# Side-chain swaps in an antibody against a YcgL domain-containing protein

The target is a YcgL domain-containing protein from Gammaproteobacteria.

Target sequence (residues unprefixed): MLCYIYRCNLKPDMYIYLAEEDNFENMPKEIFDSLGIVEFSMELEMTPETKLAREDTPTVLNNLNKHGFHIQLASNESVEAIMARIATAKK

Starting Fv (heavy chain H:, light chain L:, each numbered sequentially): VH: EVQLVESGGDLVKPGGSLKLSCAASGFDLSSFKTSWVRQTPDKRLEWVATISRSSSKGYYPDTVKGRFTISRDNAKNTLYLQMSSLKSEDTAMYYCTRQGLLPGGGALAMDYWGQGTSVTVSS VL: NIMMTQSPSSLAVSAGEKVTMNCKSSQSLLYKNWGRNRLAWYQQKPGQSPKLLIYWFSKRASGVPDRFTGSGSGTDFTLTISSVQTEDLAVYYCHQDYQKFTYTFGGGTKLEIK

The two are predicted to dock like this:
Amino acid sequence: MLCYIYRCNLKPDMYIYLAEEDNFENMPKEIFDSLGIVEFSMELEMTPETKLAREDTPTVLNNLNKHGFHIQLASNESVEAIMARIATAKK
Amino acid sequence: EVQLVESGGDLVKPGGSLKLSCAASGFDLSSFKTSWVRQTPDKRLEWVATISRSSSKGYYPDTVKGRFTISRDNAKNTLYLQMSSLKSEDTAMYYCTRQGLLPGGGALAMDYWGQGTSVTVSS
Amino acid sequence: NIMMTQSPSSLAVSAGEKVTMNCKSSQSLLYKNWGRNRLAWYQQKPGQSPKLLIYWFSKRASGVPDRFTGSGSGTDFTLTISSVQTEDLAVYYCHQDYQKFTYTFGGGTKLEIK
Repeated sequence: MLCYIYRCNLKPDMYIYLAEEDNFENMPKEIFDSLGIVEFSMELEMTPETKLAREDTPTVLNNLNKHGFHIQLASNESVEAIMARIATAKK
Repeated sequence: EVQLVESGGDLVKPGGSLKLSCAASGFDLSSFKTSWVRQTPDKRLEWVATISRSSSKGYYPDTVKGRFTISRDNAKNTLYLQMSSLKSEDTAMYYCTRQGLLPGGGALAMDYWGQGTSVTVSS
Repeated sequence: NIMMTQSPSSLAVSAGEKVTMNCKSSQSLLYKNWGRNRLAWYQQKPGQSPKLLIYWFSKRASGVPDRFTGSGSGTDFTLTISSVQTEDLAVYYCHQDYQKFTYTFGGGTKLEIK
């Protein structure tokens, strides 16, 4: 499954996975509006065997299939947690 | 101002090949999804290719998949459509288009179209 | 694929009259979380390329006169011209970009001015 990964400049360590490039309209609008500026990071071909540094691959694939998006938060539970996380290493 | 100018349309025989060009100005092709849409002689519009803004991956309907290739040269700010194994049903006016973006993450439809370039496939 | 059906195929009216034309999709075009139907209308005047008229089913593109109104919901959409002008002679196309990379157009409605 092909997905598109974006980072939030105001919320480092937060990444958005989309099933369709630039299509944020499957997200609740309130959540999208809270992200500030999002920037494209990478396109990734995902399979059940794909290893992600901080995410559970089956969960990400399920969210992309069911909802069209997945939100990767920092490990400390805060939605304000900041970037420079491992997803950029897949460039 | 945004402009799209197509060129390379010609008369070709069935089975032939042709490469169309679209020179873009007023924006960077790498910042927008861009597409080729054709208009057949009966005035129907048909989407034929899209290239993602973030990579060079092309997308096609089944009618042209395997025969047409969309590509982009970012240094020249030019979009291309390589057509091969041409058929009479590929006869059309070929338009280059851009999909716009709005602040707040909404994608527009095809907000800018070129003037078109005419392709005729006839023996 | 999402099929788009336009009706009527053509119509002729006098300047100043109200015109409606319809576009029907084979499935819903609604993105519920944003309240947006992914339906656009294009105007193509004789000898010209298509021009974006309406996006997100009801929003007028820049420079489009107030007499053009898009409406509808889900699968049924209408373009209305409240008082037709002679320069509105064109073919009008609906277009969906709801389905990823399978964009489809309606067959068009030709508007003629008597």

All structures here are computed, and every effect on binding is a prediction, not a measurement.

## Step 1: H:K33L + L:W34Y

H:K33L + L:W34Y weakens predicted binding relative to the starting design. H:K33, in CDR-H1, hydrogen-bonds to the E21 backbone, which a leucine side chain cannot do. L:W34, in CDR-L1, bonds to the F24 and M27 backbones and lies against F24, E25, K29 and F32, a patch tyrosine may cover less well. The variant cannot be placed reliably, so its contacts are unknown.

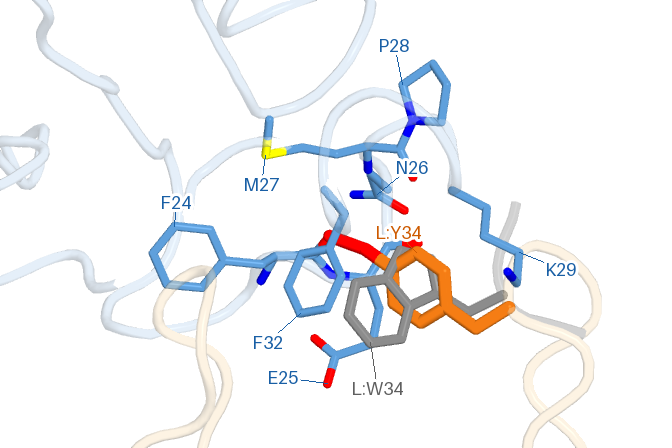
L:W34Y near F24, M27, K29 and F32, with the old side chain gray, the new one orange and target residues blue. Throughout, dashed lines are the polar contacts of just the one model drawn; a bond that most other predictions lack is treated as absent in the text.

## Step 2: H:G104F + L:N33T

H:G104F + L:N33T appears to impair binding in the model. H:G104, in CDR-H3, only grazes F32, while L:N33, in CDR-L1, hydrogen-bonds to the N26 backbone and rests on M27 and P28. Threonine may be too short for that bond, but with the variant's position uncertain, either swap could be responsible.

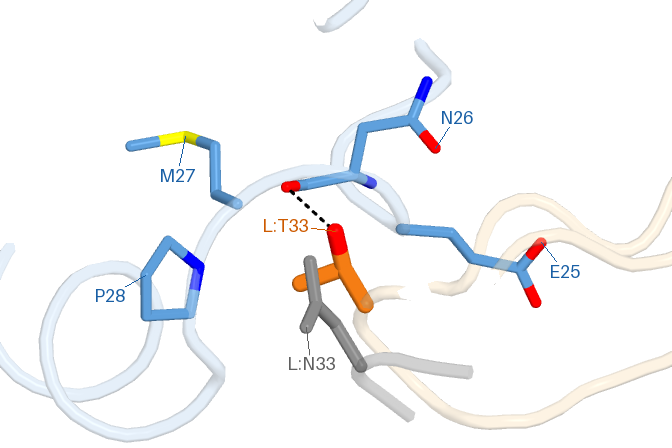
L:N33T beside E25, N26, M27 and P28.

## Step 3: H:G104L + L:Y31P

When H:G104L + L:Y31P is modeled, the complex is destabilized. L:Y31 hydrogen-bonds to N23 and leans on E25. Proline lacks the hydroxyl and could distort CDR-L1, while leucine adds bulk near F32. No dependable arrangement emerges to distinguish these effects.

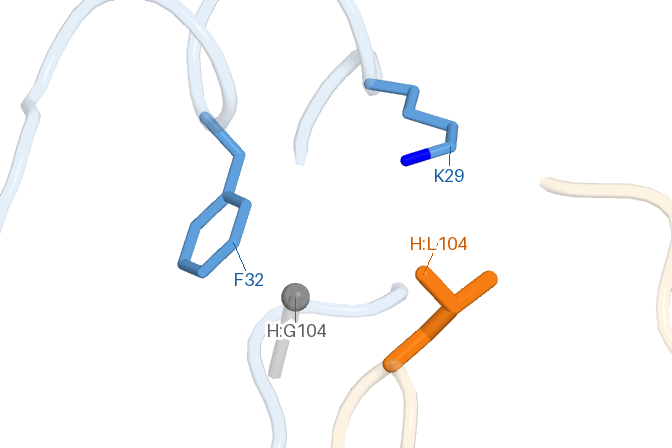
H:G104L near K29 and F32, overlaid on the earlier design's pose.

## Step 4: L:W34V + L:R36H + L:K100H

Taken together, L:W34V + L:R36H + L:K100H is predicted to disfavor binding. The swaps remove the large indole, the CDR-L1 salt bridge from L:R36 to E25, and a CDR-L3 lysine that contacts E20 and the A19 backbone. Shorter, mostly neutral histidines probably suit this acidic surface less well, though the new contacts are unresolved.

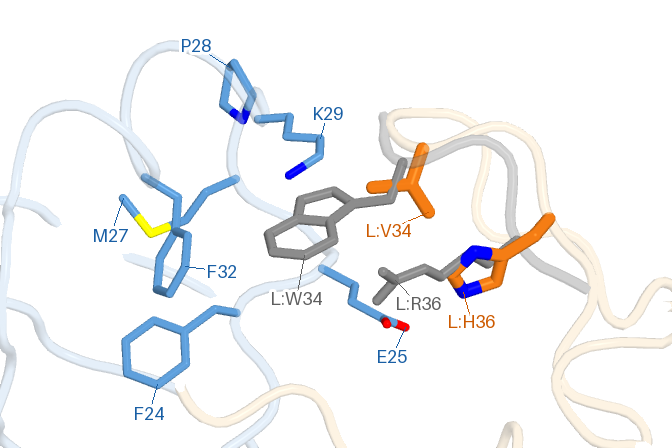
L:W34V and L:R36H near F24, E25 and F32, overlaid on the earlier design's pose.

## Step 5: H:Y59F + L:K100R

H:Y59F + L:K100R improves predicted affinity and becomes the working design. L:R100 keeps the lysine's contacts with A19 and E20. In CDR-H2, H:F59 gives up a hydrogen bond to Y4, H:S54 loses one to E21, and H:S56 replaces H:S55 in bonding to E43. These contacts do not explain the gain.

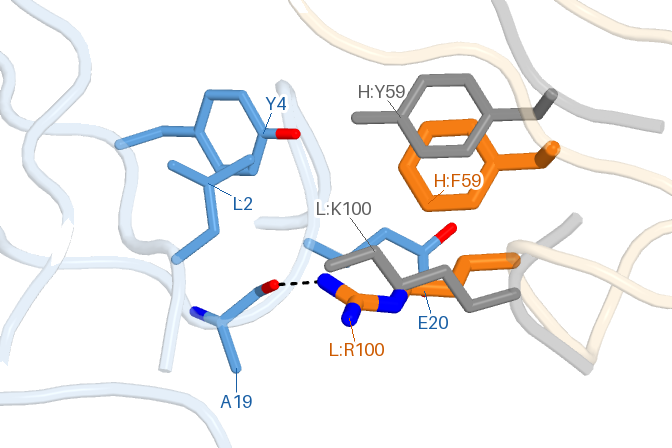
L:K100R and H:Y59F with L2, Y4, A19 and E20.

## Step 6: L:Y31H + L:W34K

L:Y31H + L:W34K greatly weakens predicted binding relative to the working design. The original rings cover much of N23 through M27, along with K29 and F32. A flexible lysine probably replaces tryptophan poorly and brings positive charge near K29, although the model cannot settle on a binding position.

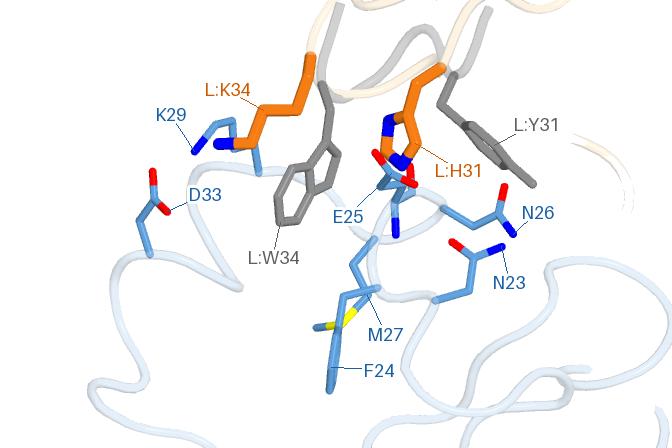
L:W34K and L:Y31H near N23, F24, E25 and K29, overlaid on the earlier design's pose.

## Step 7: L:N33R + L:W34V

L:N33R + L:W34V appears to impair modeled binding severely. These neighbors normally hydrogen-bond to the N26 and M27 backbones. Arginine may be too long for the asparagine's site, and valine offers neither the indole's donor nor its breadth. The resulting geometry is uncertain.

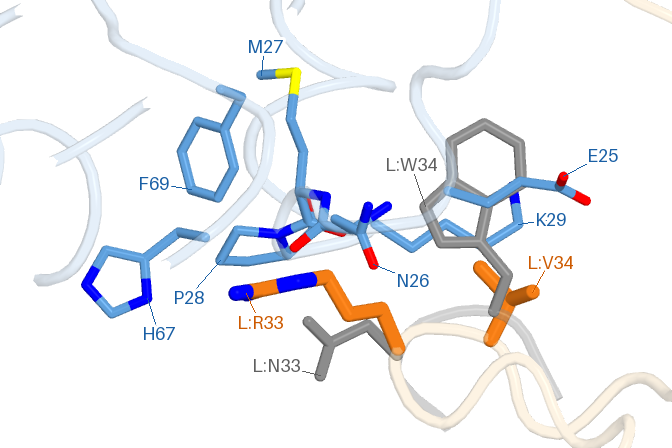
L:N33R and L:W34V near N26, M27, P28 and K29, overlaid on the earlier design's pose.

## Step 8: H:K33L + L:N33Y

When H:K33L + L:N33Y is modeled, the complex is strongly destabilized, with no trustworthy placement. H:K33 only brushes E20 and E21 in the working design, whereas L:N33 still bonds to N26. Tyrosine may crowd that loop, but losing the lysine's charge could also matter.

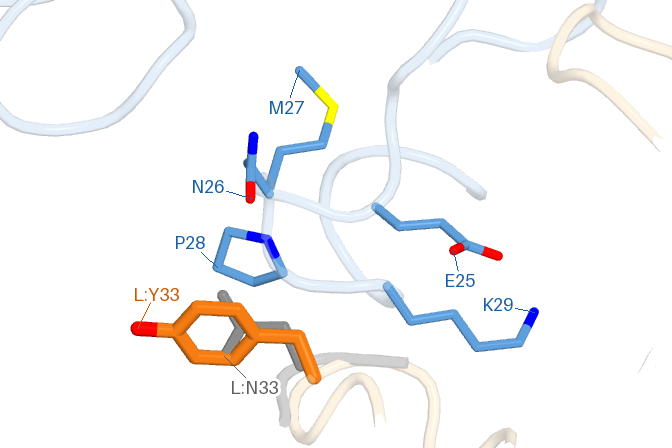
L:N33Y beside N26, M27 and P28.

## Step 9: H:L101F + H:G104R + H:G105S

As a set, H:L101F + H:G104R + H:G105S is predicted to favor binding and is carried forward. All three lie in CDR-H3. H:L101 contacts only D22, whereas H:F101 also reaches F24 and V38. H:R104 trades glycine's glancing contact with F32 for packing against I37, and H:S105 stays peripheral. Fuller coverage of this hydrophobic patch plausibly explains the gain, though no swap is isolated.

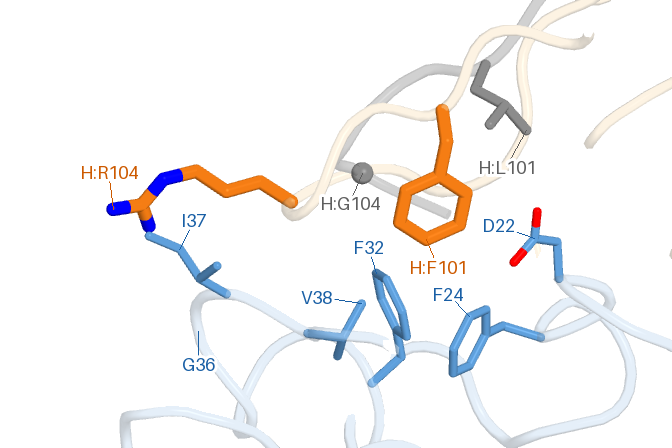
H:G104R and H:L101F with D22, F24, I37 and V38.

## Step 10: H:K33Q + L:Y31V

H:K33Q + L:Y31V sharply weakens predicted affinity. H:K33, here bonded to the E21 backbone again, gives way to a neutral glutamine with no lasting target contact. L:V31 still touches E25 but loses N23 and N26. A new bond from L:R100 to the E21 backbone apparently fails to compensate.

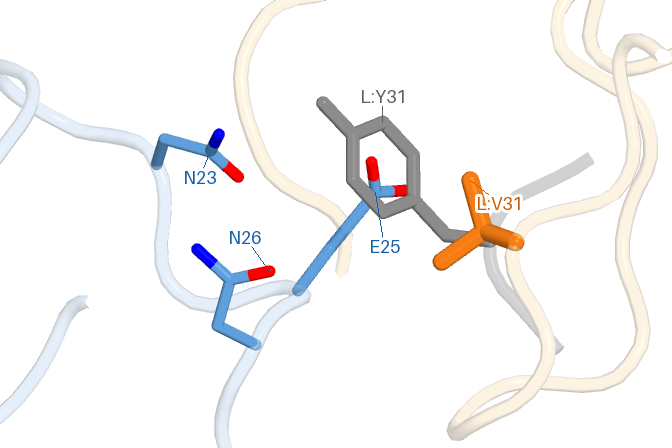
L:Y31V beside N23, E25 and N26.

## Step 11: H:T34M + L:F101Y

H:T34M + L:F101Y improves predicted binding and gives the new working design. Neither threonine nor methionine at H:34 holds a target contact, and L:Y101, in CDR-L3, gains only a faint one with E21. Neighboring H:K33 now also touches D22. The benefit may come indirectly through loop positioning, but the contacts leave this open.

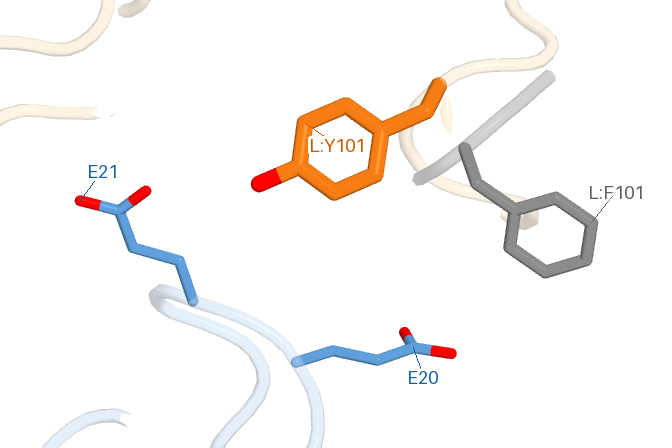
L:F101Y near E20 and E21.

## Step 12: H:R53Y + L:R100S

H:R53Y + L:R100S appears to impair binding heavily in the model. H:R53, in CDR-H2, forms salt bridges with E21 and D22 and lies against F40, while L:R100 now touches N23 and pairs with E25. The variant has no reliable placement, but removing two positive charges from an acidic loop is a likely cause.

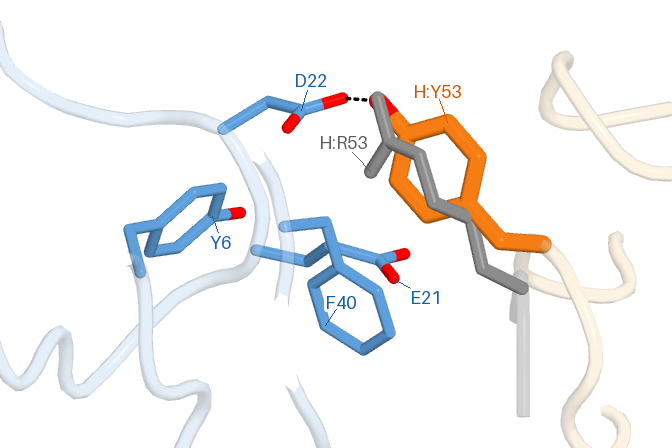
H:R53Y with Y6, E21, D22 and F40.

## Step 13: L:Y31V + L:R38K

When L:Y31V + L:R38K is modeled, the complex is essentially unaffected, and the swaps are not kept. L:V31 again loses the N23 bond, while L:K38, in CDR-L1, preserves the salt bridge to E25 and L:R100 gains one to E20. Valine's tolerance here suggests that H:K33Q drove the loss in step 10, although the backgrounds differ.

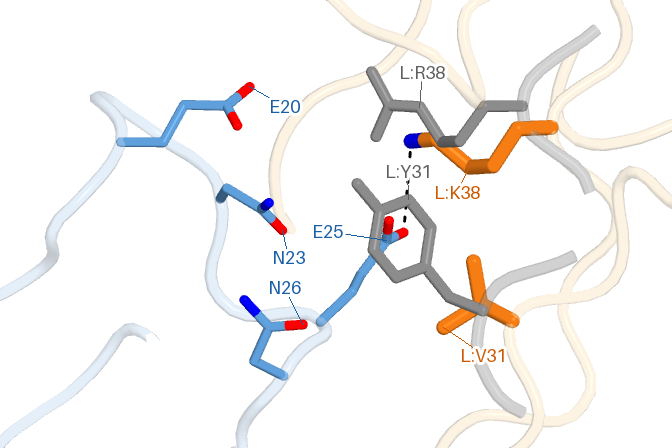
L:Y31V and L:R38K with E20, N23, E25 and N26.

## Step 14: H:K33H + H:P103M

In combination, H:K33H + H:P103M is predicted to disfavor binding strongly. H:H33 bonds to D22 instead of the E21 backbone. H:P103, in CDR-H3, rests on I37 and makes a backbone-to-backbone hydrogen bond with V38, whereas methionine only skims F24, F32 and V38. H:R53 also loses its hold on E21 and F40. Proline's rigidity may help align the loop, but either swap could contribute.

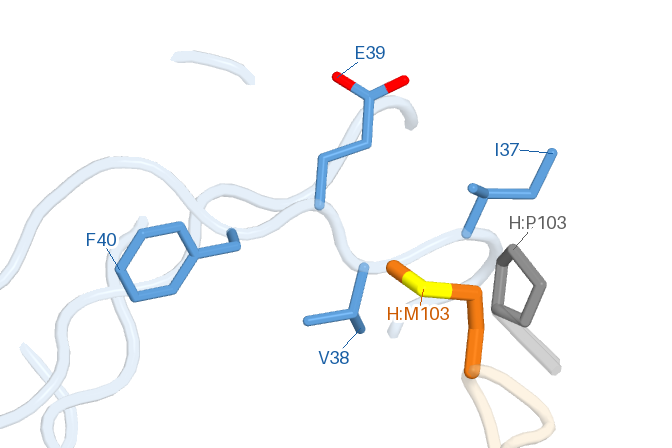
H:P103M beside I37, V38, E39 and F40.

## Step 15: H:F101W + L:W34Q

H:F101W + L:W34Q greatly weakens predicted affinity. H:W101 meets the same residues as phenylalanine. L:Q34 hydrogen-bonds to the F24 and M27 backbones but no longer packs against F24 or K29, and the H:P103–I37 and L:Y31–N23 contacts disappear. Hydrogen bonding alone seems not to replace the indole's surface, though extra bulk at H:101 may also hurt.

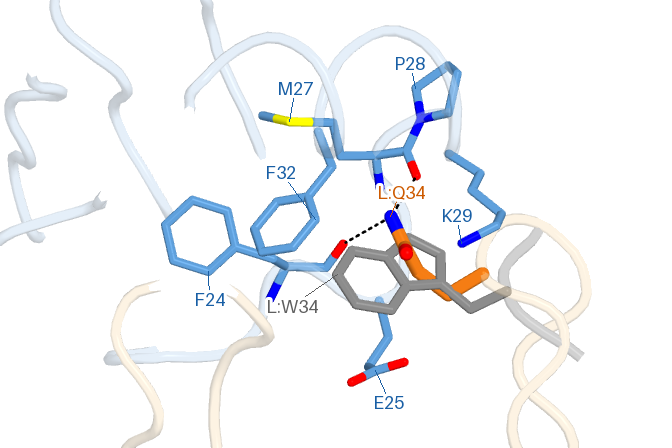
L:W34Q with F24, E25, M27, K29 and F32.

## Step 16: H:S54G + L:R38K

H:S54G + L:R38K leaves predicted binding about unchanged and is not adopted. H:S54 bonds to and packs against E43, and glycine keeps a bond through its backbone. Lysine again maintains the E25 salt bridge, suggesting that charge matters more than shape at L:38.

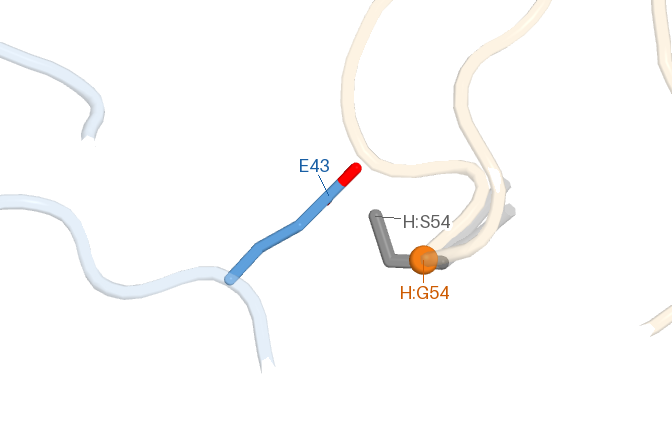
H:S54G beside E43.

## The final design

The best design is the one from step 11, carrying H:T34M + H:Y59F + H:L101F + H:G104R + H:G105S + L:K100R + L:F101Y. Its predicted binding is far better than the starting design's, with moderate confidence in the modeled interface.

Final sequence: VH: EVQLVESGGDLVKPGGSLKLSCAASGFDLSSFKMSWVRQTPDKRLEWVATISRSSSKGFYPDTVKGRFTISRDNAKNTLYLQMSSLKSEDTAMYYCTRQGFLPRSGALAMDYWGQGTSVTVSS VL: NIMMTQSPSSLAVSAGEKVTMNCKSSQSLLYKNWGRNRLAWYQQKPGQSPKLLIYWFSKRASGVPDRFTGSGSGTDFTLTISSVQTEDLAVYYCHQDYQRYTYTFGGGTKLEIK

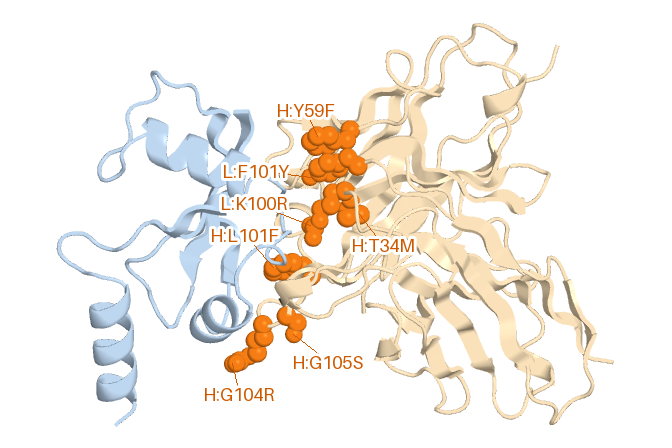
The whole final complex, with the target pale blue, the binder pale orange and side chains that differ from the start as orange spheres.

## What the target wants from a binder

Because every step combines swaps, preferences at single positions are inferences. The predictions favor positive side chains around the acidic loop: lysine at H:33 and arginine at H:53 for E21 and D22, and arginines at L:36 and L:100 with either arginine or lysine at L:38 for E25.

They also favor broad packing paired with backbone hydrogen bonds. Tryptophan at L:34 covers F24, K29 and F32, and asparagine at L:33 bonds to N26. In CDR-H3, phenylalanine at H:101, proline at H:103 and arginine at H:104 together cover F24, I37 and V38.

There appears to be more latitude at L:31, which tolerates valine, at H:54, which tolerates glycine, and at H:59, which can do without its hydroxyl. The changes to avoid are replacing L:W34, L:N33 or H:K33, and stripping positive charge from the acidic loop's partners, since every variant that does so is predicted to bind worse.